User: What chemical problem does this site on shikimate kinase pose for an 86-residue helical minibinder?

Target: MTTGKDSAGAPDFTPHRPIVVIGPMAVGKSVIGAELARVLGIDFFDSDQKIVAKHGPVPGIFAAKGEHHFRQLEARAIADVLDAAKPKAVVLSLGGGAVLDSGTQQLLARTTVVFLSAEVDTVKERITRNTGRPLLAADPVATWQRLAAARGPVYARLADITLDVSKSNVPQLVERLIRLLADESRKENSAS

Starting binder: SSEKEKKKLREAFAYLLAFAKFQKDEGKNVKDADLLEKMLKIYIDALDNGEDIDEKIFKKGAKYWKKINEETQIKIFMIILYFYLQ

Structure prediction before any mutation:
Amino acid sequence: MTTGKDSAGAPDFTPHRPIVVIGPMAVGKSVIGAELARVLGIDFFDSDQKIVAKHGPVPGIFAAKGEHHFRQLEARAIADVLDAAKPKAVVLSLGGGAVLDSGTQQLLARTTVVFLSAEVDTVKERITRNTGRPLLAADPVATWQRLAAARGPVYARLADITLDVSKSNVPQLVERLIRLLADESRKENSAS
Amino acid sequence: SSEKEKKKLREAFAYLLAFAKFQKDEGKNVKDADLLEKMLKIYIDALDNGEDIDEKIFKKGAKYWKKINEETQIKIFMIILYFYLQ
């Protein structure tokens, strides 16, 4: 696709609210979010990348200053992106645990929240290939499943749209997501 | 494993040693921090000797991992996951 040229299936709707992508690690939030933003012609941000740019590598922060400190920086980064984007709509992907922060949850009430869900088989190869098996005798698949299950009720409660990413490629998911976003936008306008 | 993979493992080990130091400085989970350091020493010594971390070396470290409490294991896993998926 050339710059500024619509692809087949380009949407008719123009987003007026930020679109925030949530869900477990490894489900493709940033890949899908970036492609969605490209098709919609709006900016894309990743909360982890914002933290890295200001504070350095996420694993370093988590390791040297602890999870609580990291969650505080994460909540601030999310708030800053959403505030700086106004009045423009953007796509913002969040780290898997960002939704646990109550202040972040309150901010999401004024956004369109997309929850990307996946069956474990969809993410299994990615998390086993990349987790450094010799370092961890842990079962990374089981740990992923525990975290996804524990956080699932929060994802589901916050979501305006839920999209299962299993068994679909990124173009298919983005095309389907745009239709769901257009439908959600009509409901939001009607409810006001 | 490749030299690129060994270099990434050493970087991951450095983050985990920093985590162990943080736990000790906070006075929290010091026993887990000591176990983590023992596990990492086995793996670091193998790499320093030009070895891969094969099944035998892996199992030596795994006995220390099993003694670390689950809450600490999850934090260690999150550090590794952030490192490899970032």
């Amino acid at each position: 696709m050339t710059t500024g040229k619509d692809s087949a299936g380009a949407p008719d709707f123009t987003p007026h609210r930020p679109i925030v992508v949530i869900g477990p690690m490894a489900v493709g939030k940033s890949v899908i979010g970036a492609e969605l933003a490209r098709v919609l012609g709006i900016d894309f941000f990743d909360s982890d990348q914002k933290i890295v740019a200001k504070h350095g590598p996420v694993p370093g922060i988590f390791a040297a200053k602890g999870e609580h400190h990291f969650r505080q920086l994460e909540a601030r980064a999310i708030a800053d992106v959403l505030d700086a984007a106004k009045p423009k709509a953007v796509v913002l992907s969040l780290g898997g645990g960002a939704v646990l922060d109550s202040g972040t949850q309150q901010l999401l009430a004024r956004t369109t929240v997309v929850f990307l869900s996946a069956e474990v088989d969809t993410v299994k190869e990615r998390i086993t290939r990349n987790t450094g098996r010799p370092l961890l005798a842990a079962d990374p698949v089981a740990t992923w499943q525990r975290l996804a299950a524990a956080r699932g009720p929060v994802y589901a409660r916050l979501a305006d749209i839920t999209l299962d990413v299993s068994k679909s490629n990124v173009p298919q998911l983005v095309e389907r997501l745009i239709r769901l976003l257009a439908d959600e936008s009509r409901k939001e306008n009607s409810a006001s | 494993s490749s030299e690129k993979e060994k270099k990434k493992l050493r970087e991951a080990f450095a983050y985990l040693l920093a985590f162990a130091k943080f736990q000790k400085d906070e006075g929290k989970n010091v026993k887990d921090a000591d176990l983590l350091e023992k596990m990492l020493k086995i793996y670091i010594d193998a790499l320093d000797n030009g070895e891969d971390i094969d099944e035998k070396i892996f199992k030596k470290g795994a006995k220390y991992w099993k003694k670390i409490n689950e809450e600490t294991q999850i934090k260690i896993f999150m550090i590794i996951l952030y490192f490899y998926l970032q």

Advisor: The site mixes greasy side chains with charged ones, mostly on helices, so a binder must cover hydrophobic surface while accommodating the charges beside it. All the structures and binding effects here are computed predictions, not measurements.

User: Would the M78L variant hurt the binder's grip on the target?

Advisor: No, it is predicted to improve it. On the binder's fourth helix, leucine rests against target Phe62 just as methionine does, and binder Leu85 gains contact with target Ala26. The less flexible leucine may cost less to hold in place. This variant becomes the current lead.

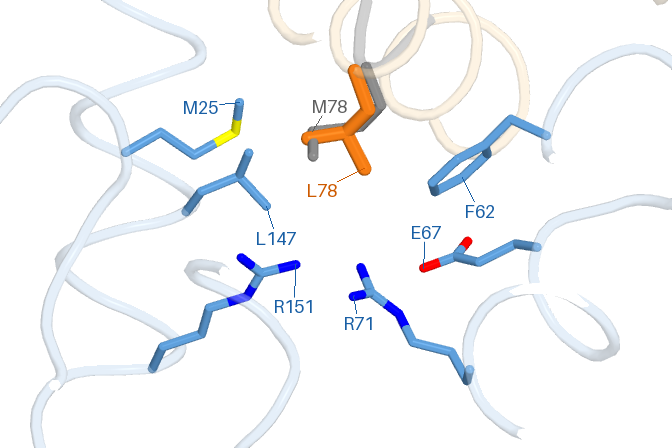
M78L near target Phe62 and Leu147, with the old side chain gray, the new one orange and target residues blue. Only one of the repeated predictions is pictured each time, with dashes for its possible hydrogen bonds; the text counts only contacts that most of the models share.

User: Does L85D push affinity up or down?

Advisor: Neither direction, the predictions suggest. Leu85, at the end of the same helix, meets target Ala26, Arg126 and Asn130, whereas aspartate only grazes Asn130. Those leucine contacts appear dispensable, but the current lead stays as it is.

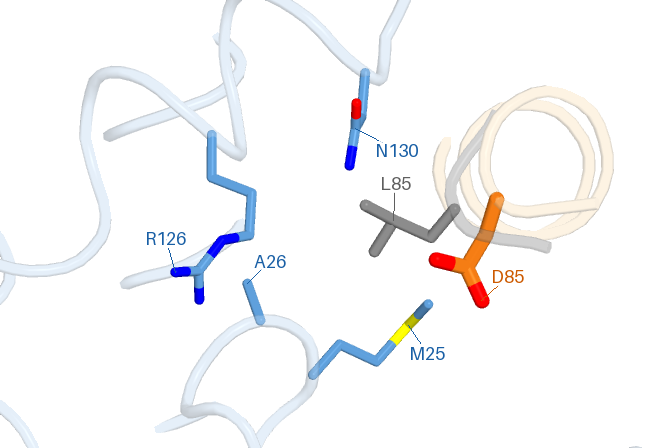
L85D with target Ala26, Arg126 and Asn130.

User: Would Y82M tighten or loosen the grip?

Advisor: Tighten it, as modelled. This fourth-helix position keeps target Met25, Val58, Pro59 and Phe62 while giving up Phe70. Binder Lys75 now reaches target Phe62, and binder Leu81 reaches target Ile127. A flexible chain may fit this hydrophobic patch better than a rigid ring. The swap joins M78L in the current lead.

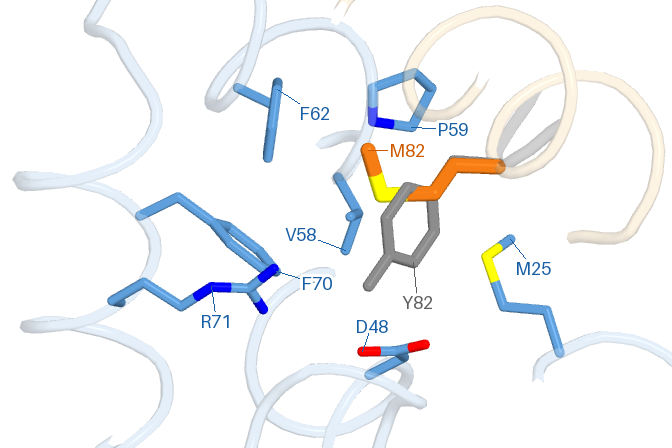
Y82M among target Met25, Val58, Pro59, Phe62 and Phe70.

User: What's the effect of K75W on binding?

Advisor: Negative, and strongly so in the prediction. Lys75, on the fourth helix, lies against target Phe62. With tryptophan, the binder cannot be placed reliably, so there are no new contacts to explain the loss. Lysine stays.

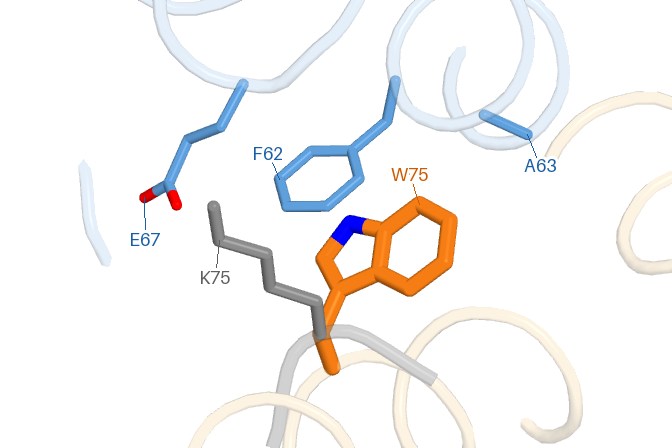
K75W laid onto the earlier design's pose, beside target Phe62, Ala63 and Glu67.

User: Would M82L hurt the grip?

Advisor: Yes, it is expected to weaken binding greatly. Leucine touches the same target residues as methionine, but binder Ile53, Lys75 and Phe77 lose target Pro134, Phe62 and Trp144 respectively, while binder Leu81 gains target Thr131. Perhaps a branched chain fits awkwardly here and nudges the rest of the interface. Met82 stays.

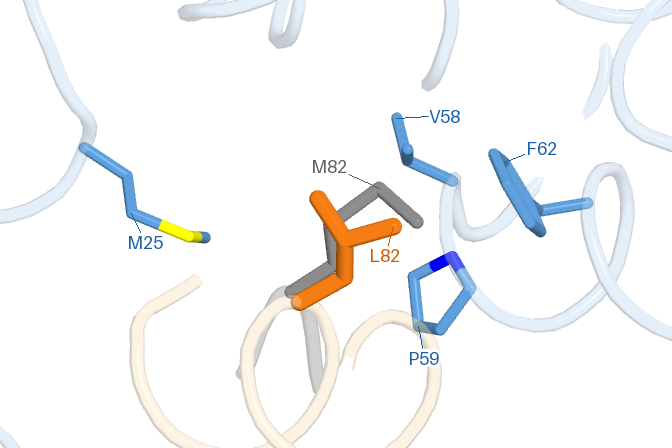
M82L with target Met25, Val58, Pro59 and Phe62.

User: In your opinion, does F77W move affinity up or down?

Advisor: Down, by the computation. Phe77, on the fourth helix, nestles among target Leu136, Pro140, Thr143 and Trp144. Tryptophan trades Trp144 for Thr131 and Ala138, and binder Leu81, Met82 and Leu85 lose contacts too. The larger ring may shift the helix, and it is not kept.

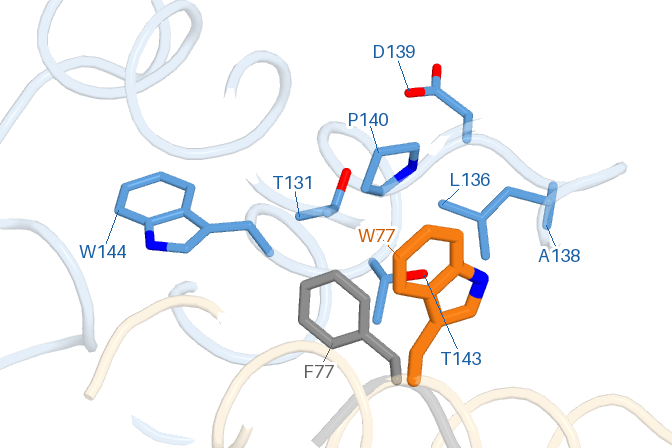
F77W among target Thr131, Leu136, Pro140, Thr143 and Trp144.

User: Would K75A tighten or loosen the hold?

Advisor: Loosen it sharply, in the prediction. The binder adopts a different pose, with alanine merely brushing target Asn130 in place of lysine's contact with Phe62. That suggests Lys75 helps set the binder's orientation. The current lead stands.

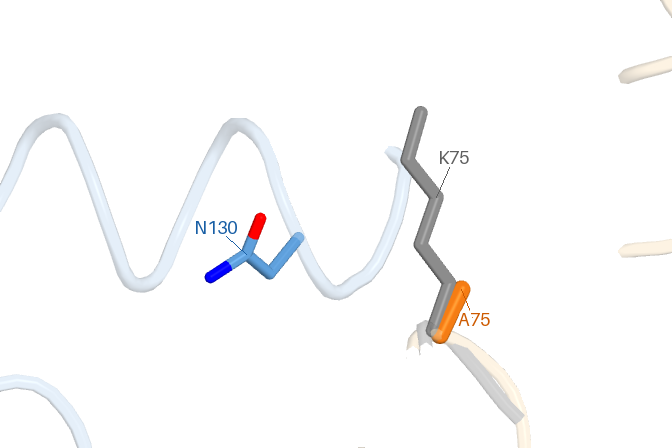
K75A near target Asn130, with the earlier binder laid onto the variant's pose.

User: What does Y84R do to binding?

Advisor: Neutral is the prediction. On the fourth helix, tyrosine lies against target Asn130 and Thr131, and arginine keeps only Asn130. Binder Phe77 and Leu81 pick up target Thr131, which may compensate. Tyr84 remains.

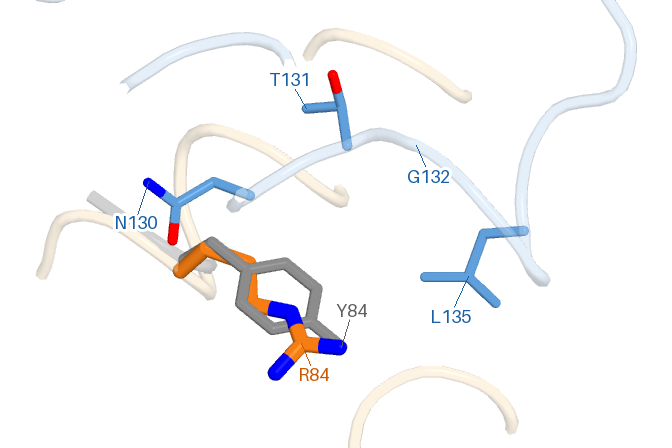
Y84R with target Asn130, Thr131 and Gly132.

User: Would the F83H variant hurt the grip?

Advisor: No, predicted binding improves. Either ring on this fourth-helix position sits against target Pro59, so the contacts don't explain the gain. Histidine is smaller and more polar, which might suit the spot. The current lead now carries M78L/Y82M/F83H.

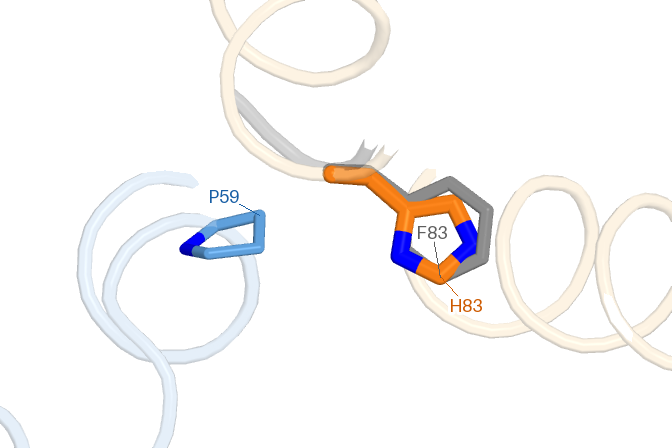
F83H beside target Pro59.

User: Does K75E send affinity up or down?

Advisor: Down, as computed. Lysine's contact with target Phe62 gives way to a negative charge close to target Glu67, and the carboxylates probably repel each other. The swap is dropped.

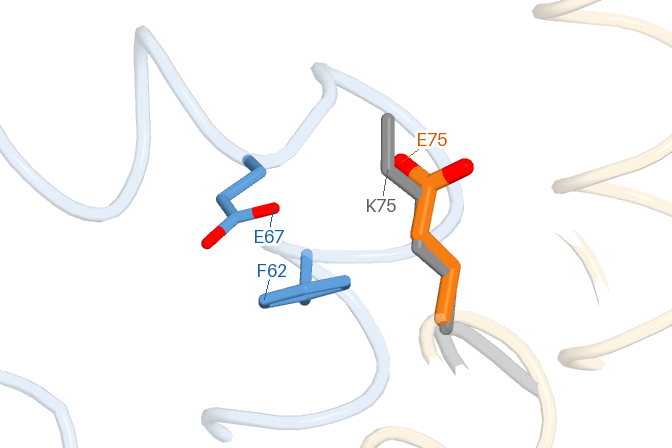
K75E with target Phe62 and Glu67.

User: Would I80A make the grip tighter or looser?

Advisor: Looser, in the model. From the fourth helix, Ile80 spans target Thr131, Leu135 and Leu136. Alanine reaches only Leu136, and binder Leu9 loses target Leu135 as well. The short side chain likely leaves a gap in a hydrophobic cluster, so isoleucine stays.

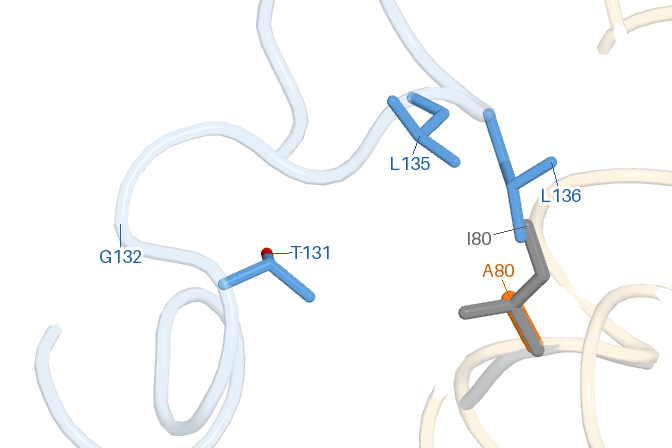
I80A with target Thr131, Leu135 and Leu136.

User: What's the effect of M39V?

Advisor: Neutral, according to the prediction. Met39, on the binder's second helix, only skims target Leu135, and valine makes no lasting target contact. There seems to be little to lose here, and the current lead is unchanged.

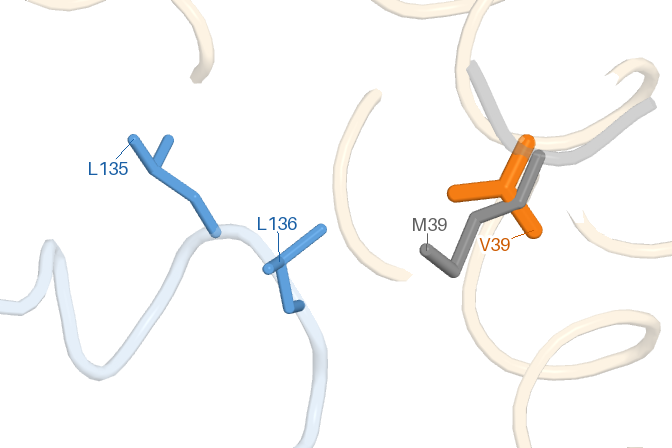
M39V near target Leu135 and Leu136.

User: Would K75L hurt the binder's hold?

Advisor: Yes, modelled binding is far weaker. The binder sits differently, with leucine against target Thr131 and Pro140 instead of lysine against Phe62. Hydrophobic character alone apparently cannot replace lysine, whose long chain and charged tip may both matter. Lys75 is kept.

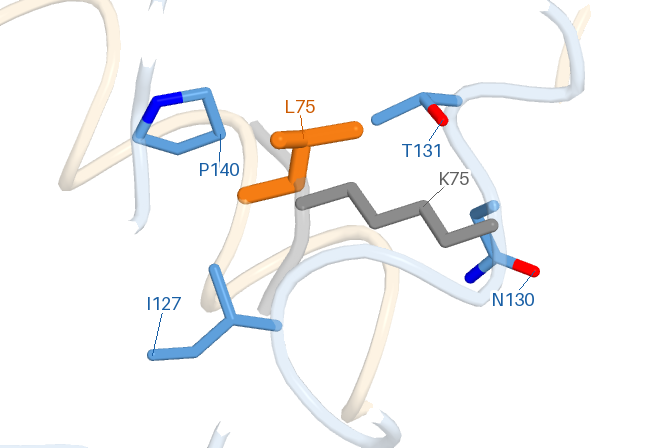
K75L near target Thr131 and Pro140, with the earlier binder laid onto the variant's pose.

User: Which way does F58I push affinity?

Advisor: Neither way, it seems from the model. On the binder's third helix, isoleucine covers target Pro134 and Ala137 as phenylalanine does, although binder Trp65 loses Ala137. An aromatic ring looks optional here. The current lead keeps Phe58.

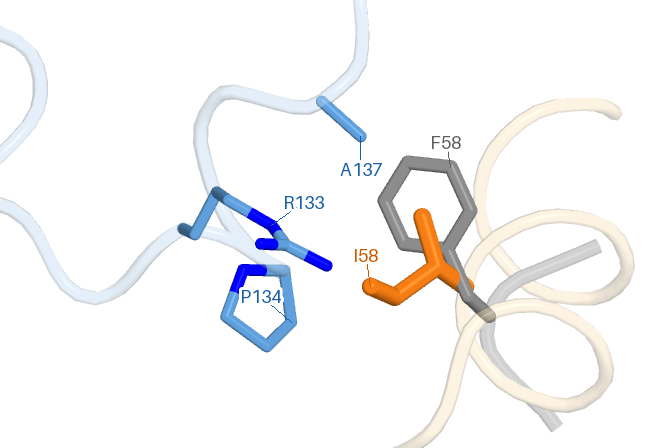
F58I with target Arg133, Pro134 and Ala137.

User: Would E70N tighten or loosen the grip?

Advisor: It is predicted to loosen it a great deal. Glu70, on the fourth helix, forms a salt bridge with target Arg146. Neutral asparagine instead hydrogen-bonds to target Gln49, with the binder in another pose. The charge pair probably anchors the original arrangement, and Glu70 stays.

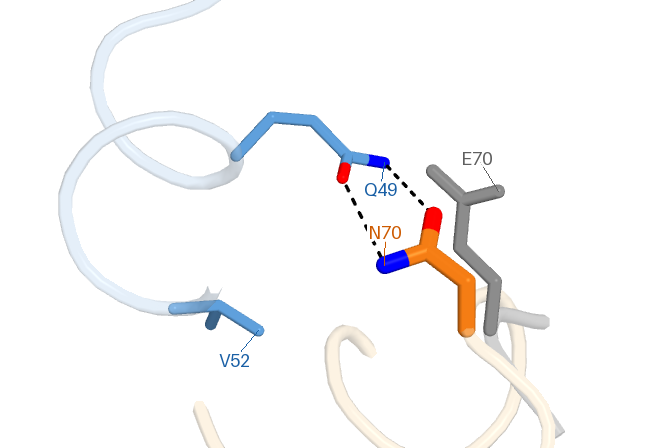
E70N near target Gln49 and Val52, with the earlier binder laid onto the variant's pose.

User: Which variant ranks best overall?

Advisor: M78L/Y82M/F83H, which is predicted to bind far better than the start and has a confidently modelled interface.

Its sequence: SSEKEKKKLREAFAYLLAFAKFQKDEGKNVKDADLLEKMLKIYIDALDNGEDIDEKIFKKGAKYWKKINEETQIKIFLIILMHYLQ

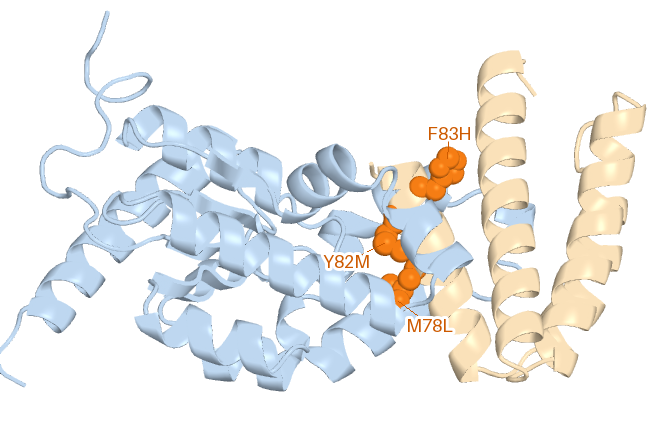
The whole complex, with the target pale blue, the binder pale orange and the M78L/Y82M/F83H side chains as orange spheres.

User: So what does this target want from a binder?

Advisor: The predictions favor an interface carried by the binder's fourth helix, with closely fitted hydrophobic side chains. Around target Phe62 and Pro59, that means leucine at 78, methionine rather than tyrosine or leucine at 82, and histidine at 83. Around target Leu136, it means phenylalanine rather than the bulkier tryptophan at 77, and isoleucine rather than the shorter alanine at 80.

They also favor keeping binder Glu70 paired with target Arg146, and binder Lys75 alongside target Phe62. Asparagine at 70 is best avoided, as are tryptophan, alanine, leucine and glutamate at 75. Binder positions 39, 58, 84 and 85 look more forgiving, though each is judged on a single swap.